# Mutating a nanobody against an S24 family peptidase

Target, an S24 family peptidase from Aliarcobacter butzleri (possibly a single domain of it): MGQFSVKKFNHLDQQPLIIDTQVLDYINSNYKYTELIKANGDSMYPFIHEDSLIFVDTSNKDINNKDVFVVNVNDELFIKQIIYQDNSFILKSFNSDYKDINVKADELFVIGRVKGVLNKI

Starting nanobody: EVQLVESGGGLVQAGGSLGLSCSASGLTFSTDLMGWYRQAPGKQREFVARILGDGESRYADTVKGRFTISRDNAKNTVYLQMNSLKPEDTAVYYCSSLSLNNDKYWGQGTLVTVSS

Modelled complex:
Amino acid sequence: MGQFSVKKFNHLDQQPLIIDTQVLDYINSNYKYTELIKANGDSMYPFIHEDSLIFVDTSNKDINNKDVFVVNVNDELFIKQIIYQDNSFILKSFNSDYKDINVKADELFVIGRVKGVLNKI
Amino acid sequence: EVQLVESGGGLVQAGGSLGLSCSASGLTFSTDLMGWYRQAPGKQREFVARILGDGESRYADTVKGRFTISRDNAKNTVYLQMNSLKPEDTAVYYCSSLSLNNDKYWGQGTLVTVSS
Repeated sequence: MGQFSVKKFNHLDQQPLIIDTQVLDYINSNYKYTELIKANGDSMYPFIHEDSLIFVDTSNKDINNKDVFVVNVNDELFIKQIIYQDNSFILKSFNSDYKDINVKADELFVIGRVKGVLNKI
Repeated sequence: EVQLVESGGGLVQAGGSLGLSCSASGLTFSTDLMGWYRQAPGKQREFVARILGDGESRYADTVKGRFTISRDNAKNTVYLQMNSLKPEDTAVYYCSSLSLNNDKYWGQGTLVTVSS
């Protein structure tokens, strides 16, 4: 055990991003199950900017109305809030230009919970 | 370069079983959402099964209880065990991957023929 604990993330750019696990502790993300993804599009603007880096805890899939999740529906991944209603889910964007997506419970995979964002300014 | 290579297809009698595998390279397999789709002659490609890196899986209604998807992250391989096969299962079966960055890739497919 060295003086620092770090986690490598495979960034789509050719070099891995290396982050001190204290950062993951700060955002309350389980370091063993944290993944880093790049936001595609602006559906969660203004809180998540296009091309921002998103920390996702894949061990924490318990749905609630407060948090933001990465989810799979069909052949796509989305970053959305989830509202549970009448045995189905409503996927909501922070950006009001985007319509809600209604999905049946058996059509939704929860990939993980968003625990942190590095926005570009 | 991402490559997905299916194998295990062939001719099998109705009621029989067949196992497919898909070897993946050029991707971060353990975090990708892996899946199987199929396309029968003259029909649209349809979803069969999907599996997350942690093993959580979903199935099309037409295959639930008969097919099992699994993965071996150490071998970069996803499997489809097909039991109680019916002639309606005859199709080209495609392996797919979906990265956490929404990149989707397809294999070339393997033919499964179920004779009555």

The site was built largely from the target's strands, with hydrophobic I37, L77, F109 and I111 among polar residues such as E35, K61, N72 and D75. The nanobody's CDR1 lay against target E35, N72 and F109, its CDR2 around F109 and K61, and its CDR3 along I37, K38 and D75 to L77. Numbering is sequential along each chain, not an antibody scheme.

Nothing here was made or tested in a lab, so all structures and outcomes are predictions. A script chose the nanobody mutations, and each trial was compared with the best design so far, called the template.

## Trial 1: S30Y

S30Y ranked about level with the template. Neither serine nor tyrosine at this CDR1 position kept a steady contact with the target, so the added ring apparently had nothing to offer in this setting.

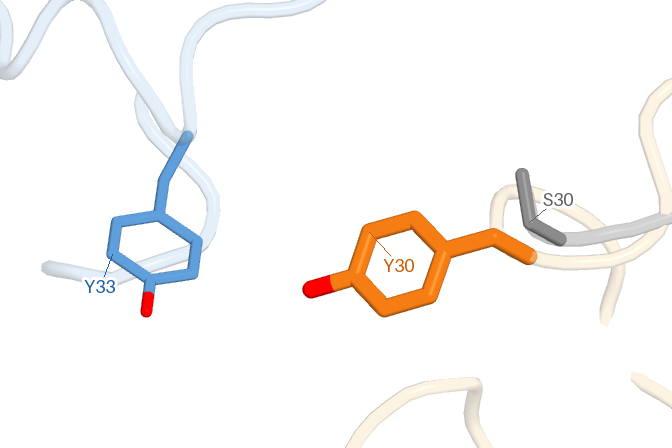
S30Y near target Y33, with the old side chain in gray, the new one in orange and the target in blue, as in all the close-ups. Here and below, any dashes link polar atoms that lie close in one sampled model; some don't hold up in repeat predictions, and the text doesn't count them.

## Trial 2: L98S

L98S ranked far lower. The CDR3 leucine had rested against target E76 and L77, and with serine the complex could not be modelled reliably. Serine is small and polar, so it probably left that hydrophobic contact unfilled.

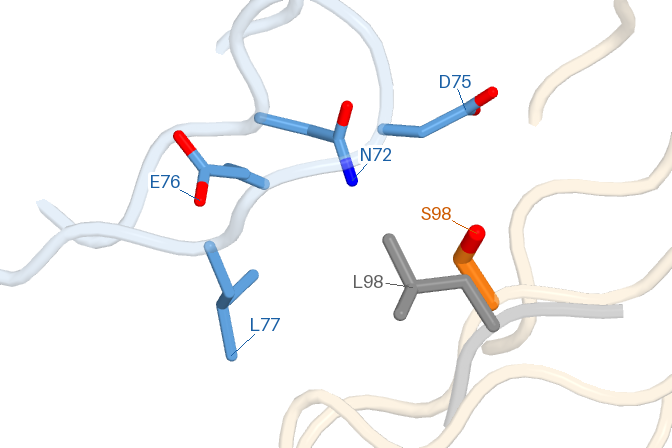
L98S with target N72, D75, E76 and L77.

## Trial 3: T31Q, D54G, L98I, N101I

T31Q, D54G, L98I and N101I together ranked much lower, with no dependable binding mode. Glycine removed the charge that had paired CDR2 with target K61. The other mutations altered residues touching target E35 (position 31), E76 and L77 (98), and the K38 backbone (101), so the loss could not be pinned on any one.

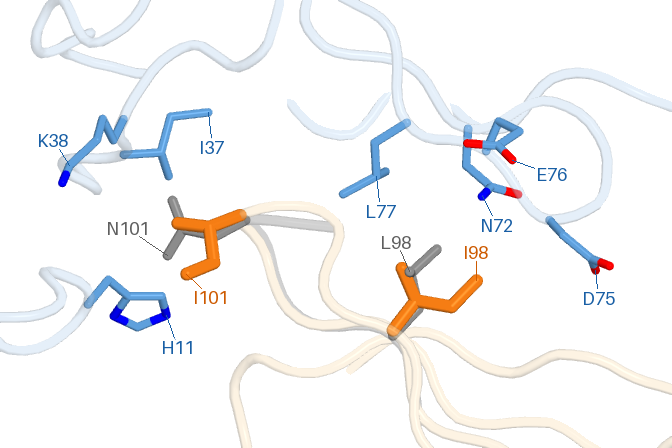
L98I and N101I with target H11, I37, K38, N72 and D75 to L77.

## Trial 4: L33Y, D54R, E56S, N102G

The set L33Y, D54R, E56S and N102G also ranked far lower, and its placement was uncertain. Both CDR2 acids that had paired with target K61 were gone, and arginine could have repelled that lysine. Tyrosine may also have crowded target N72 and F109, while glycine left no side chain to meet target L77.

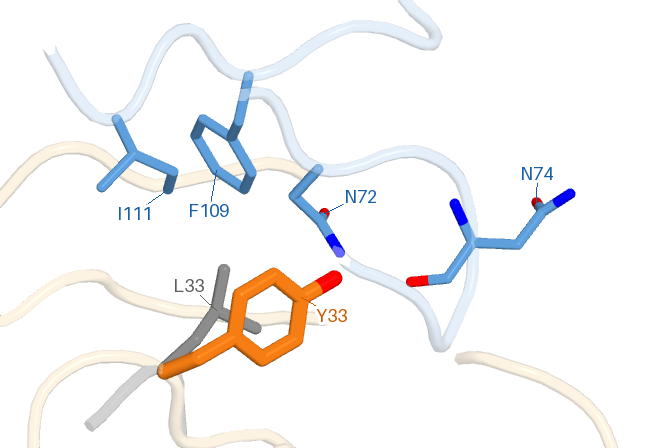
L33Y, laid onto the template's pose, with target N72, N74, F109 and I111.

## Trial 5: L33V, S57I, N102Y, K104R

Combining L33V, S57I, N102Y and K104R gave a much lower rank and no trustworthy complex. In CDR3, arginine kept the charge needed to pair with target D75, whereas tyrosine replaced a compact asparagine that had hydrogen-bonded to the target's L77 backbone. That made N102Y a plausible culprit, though this trial did not isolate it.

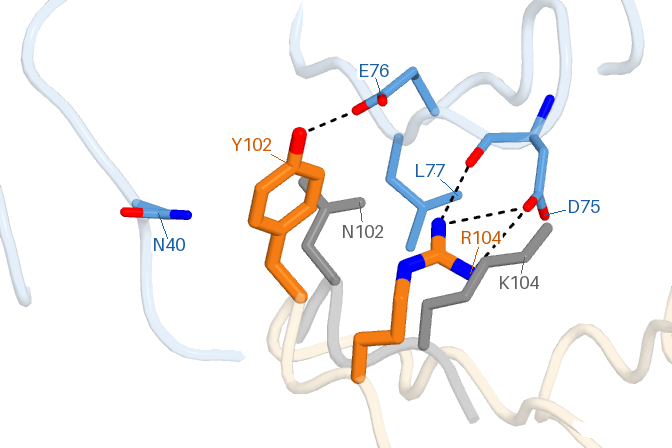
N102Y and K104R with target N40, D75, E76 and L77.

## Trial 6: L52N, E56D, S57T, K104R

With L52N, E56D, S57T and K104R, the design ranked far below the template. CDR2 gave up the leucine that had covered target F109 and I111, and the acid reaching target K61 was shortened. Although most of these swaps were conservative, no convincing pose emerged, and the cause stayed unclear.

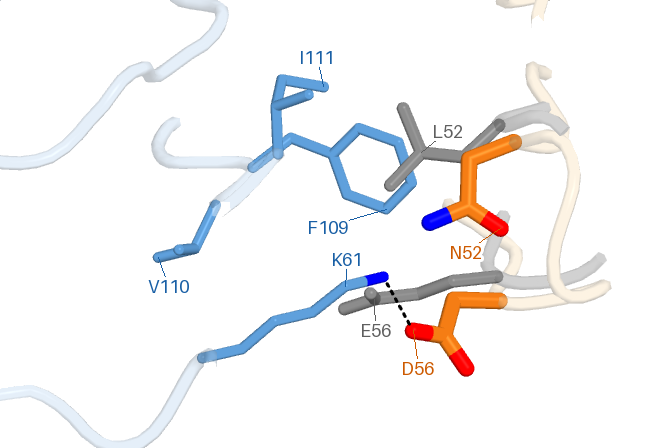
L52N and E56D with target K61, F109, V110 and I111.

## Trial 7: R58M

R58M left the ranking essentially unchanged. The CDR2 arginine had hydrogen-bonded to the target's L108 backbone and leaned on F109, and methionine kept only the F109 contact. This suggested that the hydrogen bond and positive charge were dispensable.

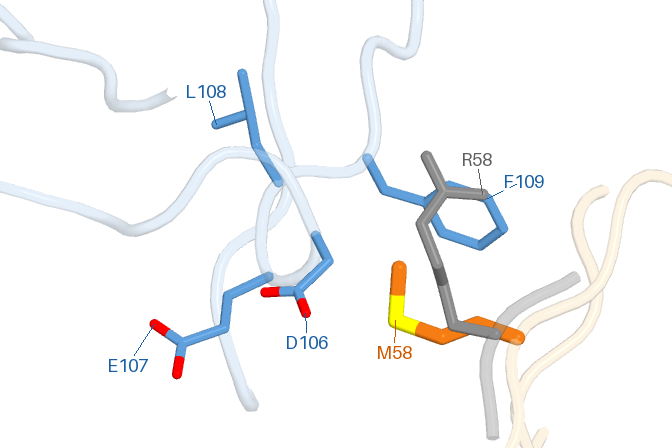
R58M with target D106 to F109.

## Trial 8: N102V

On its own, N102V ranked far lower and left the binding mode unresolved. The CDR3 asparagine had both nestled against target L77 and hydrogen-bonded to its backbone. Valine is branched and has no polar side-chain group, so it may have disturbed that pairing or the loop's shape. This would also fit the poor results of the sets containing glycine or tyrosine here.

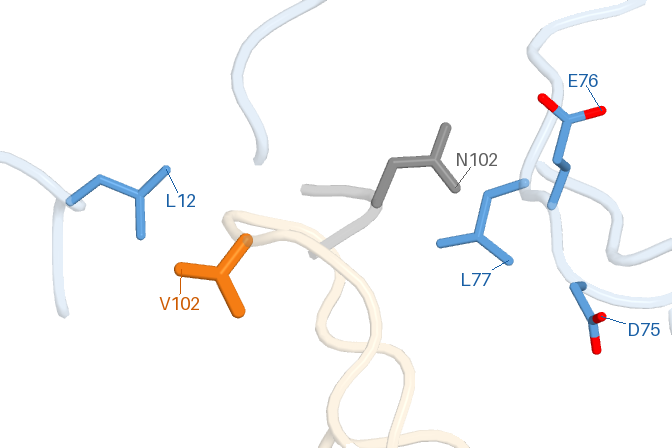
N102V, laid onto the template's pose, with target L12, D75, E76 and L77.

## Trial 9: T28L, L33P, L52Q, N102D

T28L, L33P, L52Q and N102D ranked much lower as a group, without a reliable pose. Position 28 had only grazed target N10, but the leucines at 33 and 52 had both met target F109. Proline could have distorted CDR1, and aspartate at 102 brought negative charge near target D75 and E76 while losing asparagine's side-chain hydrogen-bond donor.

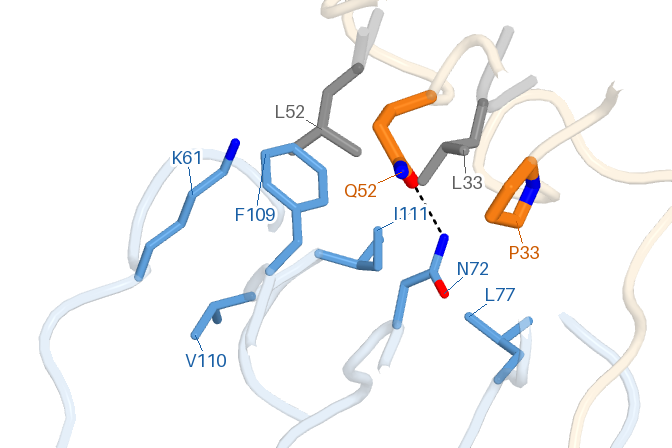
L52Q and L33P with target K61, N72, L77 and F109 to I111.

## Trial 10: R50L, S57T, L100W, N101D

A far lower rank followed R50L, S57T, L100W and N101D, and the nanobody could not be placed with confidence. Leucine lacked the polar tip of the CDR2 arginine, which had hydrogen-bonded to the target's N74 backbone. In CDR3, tryptophan may have been too bulky beside target E35 and I37, and aspartate may have upset the bond to the target's K38 backbone.

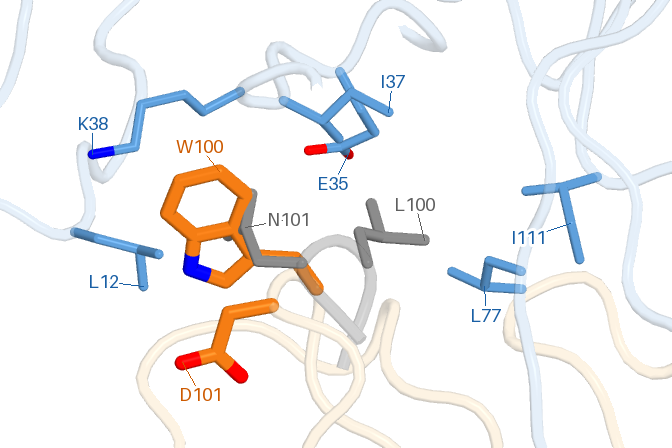
L100W and N101D, laid onto the template's pose, with target L12, E35, I37, K38, L77 and I111.

## Trial 11: R50Y, E56F, S57G, L98I

The variant with R50Y, E56F, S57G and L98I ranked far lower, again with an uncertain pose. Aromatic rings beside target F109 might seem attractive, but they replaced residues that had also bonded to the target's N74 backbone and K61. Isoleucine also changed the shape of the sensitive position 98.

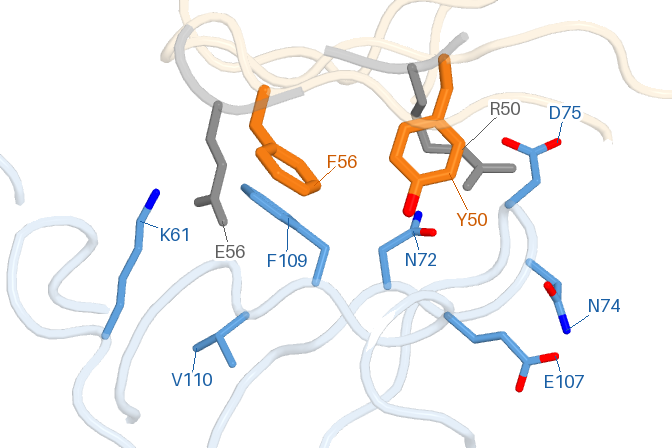
R50Y and E56F with target K61, N72, N74, D75, E107, F109 and V110.

## Trial 12: S30R, L33V, R50K, N101Q

S30R, L33V, R50K and N101Q ranked higher and became the template. In CDR1, R30 formed a salt bridge with target E35 where serine had made no lasting contact, while the smaller V33 only brushed target N72 and I111. In CDR2, K50 stayed against target F109 and hydrogen-bonded to N72, where arginine had bonded to the N74 backbone.

In CDR3, the longer Q101 kept the bond to the target's K38 backbone and reached I37, and the unchanged L98 picked up target D75. The new charge pair and extra reach were plausible contributors, but neither was tested alone.

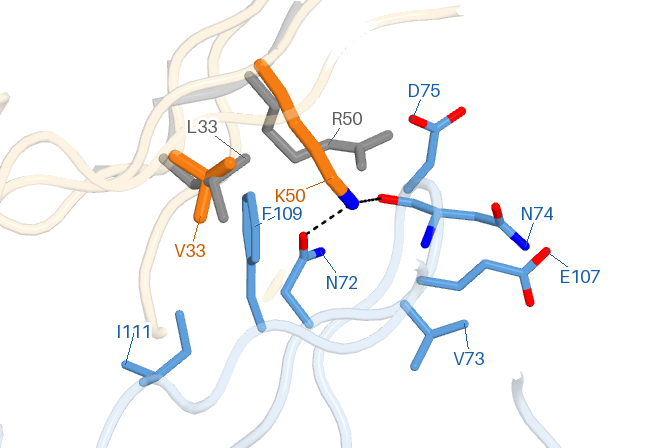
R50K and L33V with target N72 to D75, E107, F109 and I111.

## Trial 13: R58Q

R58Q ranked higher and was carried forward. In this template the arginine simply lay against target F109, and glutamine did the same, so the contacts did not explain the gain. Losing the charge was unlikely to be the whole story, since methionine had made no difference in the starting design.

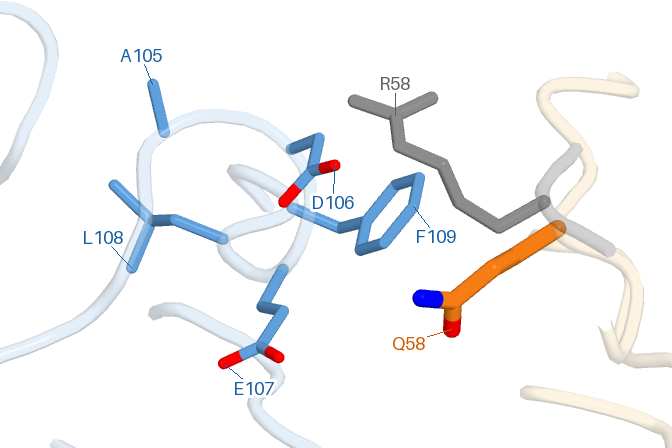
R58Q with target A105 to F109.

## Trial 14: D54R, E56S, S99D, Q101T

Together, D54R, E56S, S99D and Q101T ranked far lower and yielded no credible pose. As in trial 4, arginine replaced the acid facing target K61, and serine shortened a side chain lying on target F109. In CDR3, aspartate put a charge near target L77, and threonine was probably too short to reproduce glutamine's contacts with target L12, I37 and K38.

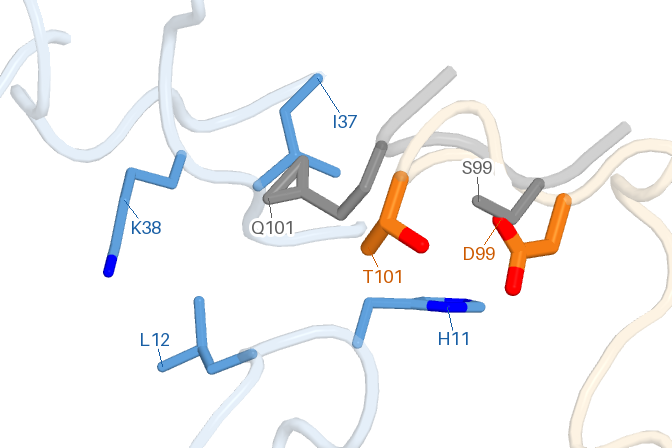
Q101T and S99D with target H11, L12, I37 and K38.

## Trial 15: T31I, L52F, D54T, S99L

T31I, L52F, D54T and S99L ranked much lower. The pose shifted, with I31 spreading onto target I37, V56 and I111, F52 adding target N72, and L99 barely reaching target L77. Meanwhile, T54 met target T58 but lost the K61 salt bridge, and nanobody K50 and Q58 came off target F109. The added hydrophobic contact apparently did not make up for what was lost.

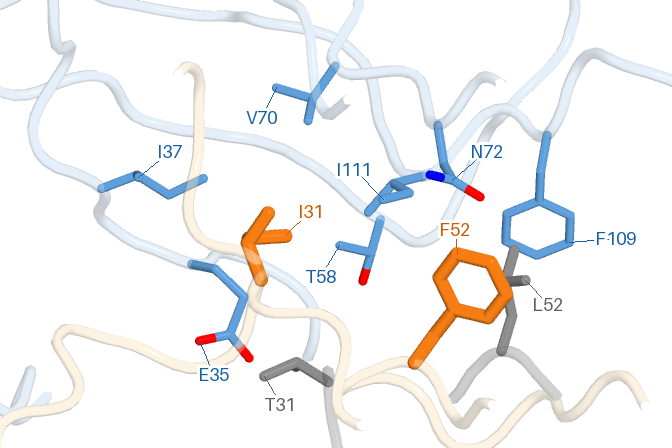
L52F and T31I with target E35, I37, T58, V70, N72, F109 and I111.

## Trial 16: T28A, R30K, T31P, S57G

The design carrying T28A, R30K, T31P and S57G ranked lower. Lysine at 30 kept the charge but not the salt bridge to target E35, while P31 still touched that glutamate. A28 gained target H11, and nanobody E56 regained its salt bridge to target K61. The lost E35 pairing may have outweighed these gains, though proline and glycine could also have changed the loops' flexibility.

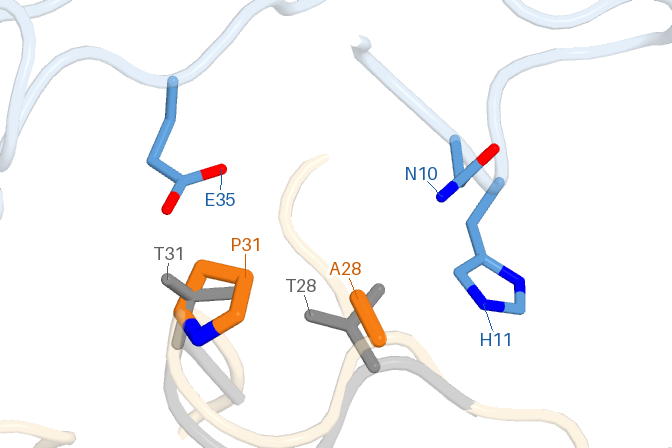
T31P and T28A with target N10, H11 and E35.

## Trial 17: S57T

S57T ranked about the same, so the template stayed. Both side chains at this CDR2 position only skimmed target F109, and nanobody L52 lost contact with target I111 at no evident cost. Threonine was therefore unlikely to have caused the drops in trials 6 and 10 by itself.

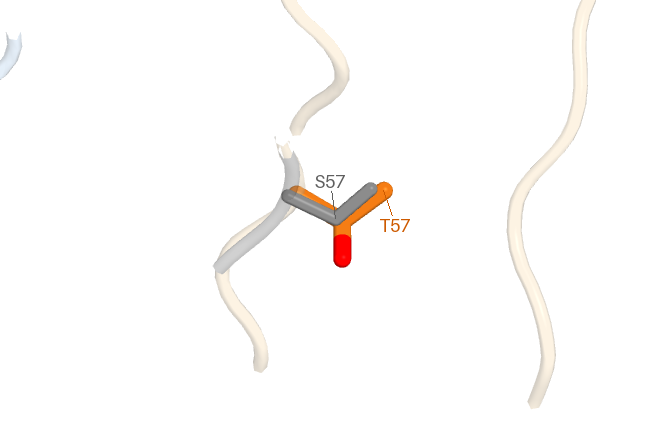
S57T, with no target residue close enough to be drawn.

## Trial 18: R30Y, L52N, G53N, S57T

R30Y, L52N, G53N and S57T ranked higher, giving a new template. N52 stayed against target F109 and traded leucine's I111 contact for a hydrogen bond to the V110 backbone. N53 bonded to target K61 and the I111 backbone, where glycine had made no steady contact. Small amides can pair with the exposed backbone of a strand, which may explain their fit here.

Y30 lay against target E35 and hydrogen-bonded to it, replacing the salt bridge, while T57 stayed peripheral. Nanobody V33 gained target F109 and Q58 bonded to the target's D106 backbone, although L98 lost target D75. Tyrosine at 30 had been idle in trial 1, and L52N had belonged to a low-ranking set in trial 6, so their value probably depended on their neighbors.

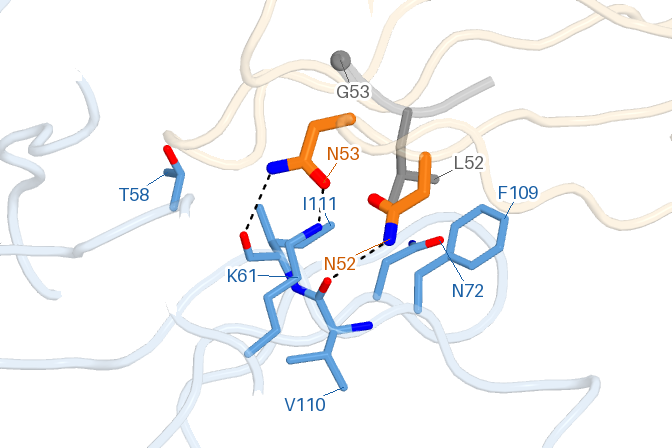
L52N and G53N with target T58, K61, N72 and F109 to I111.

## Trial 19: I51V, N53F, D54E, Q58N

With I51V, N53F, D54E and Q58N, all in CDR2, the design ranked far lower. F53 lost asparagine's hydrogen bonds to target K61 and I111, and E54 lost the K61 salt bridge despite keeping its charge. The shorter N58 missed the target's D106 backbone, while position 51 stayed marginal. Nanobody K50 and N52 also lost their bonds to the target's backbone, suggesting that this polar network depended on precise geometry.

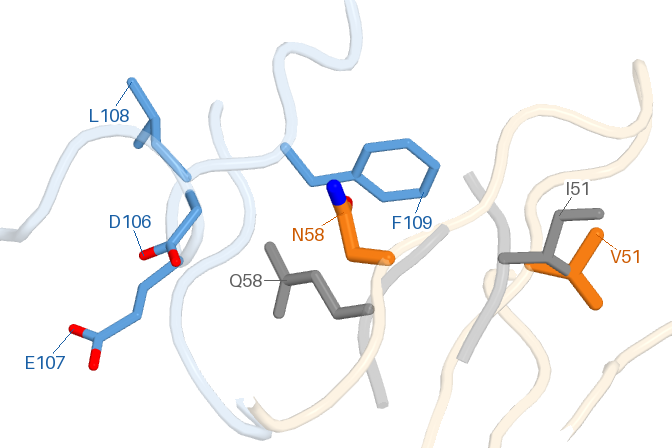
Q58N and I51V with target D106 to F109.

## What this target wants from a binder

The best design came from trial 18. It ranked far higher than the start and had a confidently predicted interface, carrying S30Y, L33V, R50K, L52N, G53N, S57T, R58Q and N101Q.

Final nanobody: EVQLVESGGGLVQAGGSLGLSCSASGLTFYTDVMGWYRQAPGKQREFVAKINNDGETQYADTVKGRFTISRDNAKNTVYLQMNSLKPEDTAVYYCSSLSLQNDKYWGQGTLVTVSS

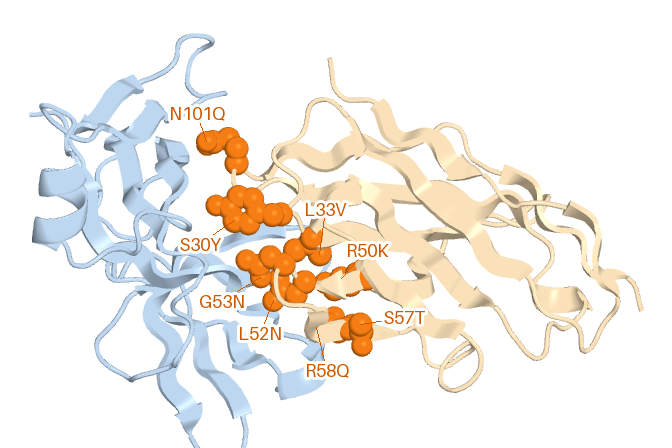
The final complex, with the target in pale blue, the nanobody in pale orange and the side chains changed from the start as orange spheres.

In CDR3, the predictions favored leucine at 98 against target E76 and L77, and asparagine at 102 bonding to the target's L77 backbone. Single mutations gave the clearest evidence for these two positions. The best design also held nanobody L100 and Q101 near target I37 and K38, with K104 and framework Y37 bonding to target D75.

Around target F109, the predictions favored a compact V33 and polar CDR2 side chains that also bonded to nearby groups: lysine at 50, asparagines at 52 and 53, and glutamine at 58. They also favored aspartate at 54 for target K61, and a residue at 30 that actually engaged target E35. Apart from glutamine at 58, these preferences came from combined mutations and were less certain.

The predictions argued against serine at 98 and valine at 102. More tentatively, they argued against replacing D54 or adding aromatic bulk at 50, 52, 53 or 56, since every set that did so ranked far lower.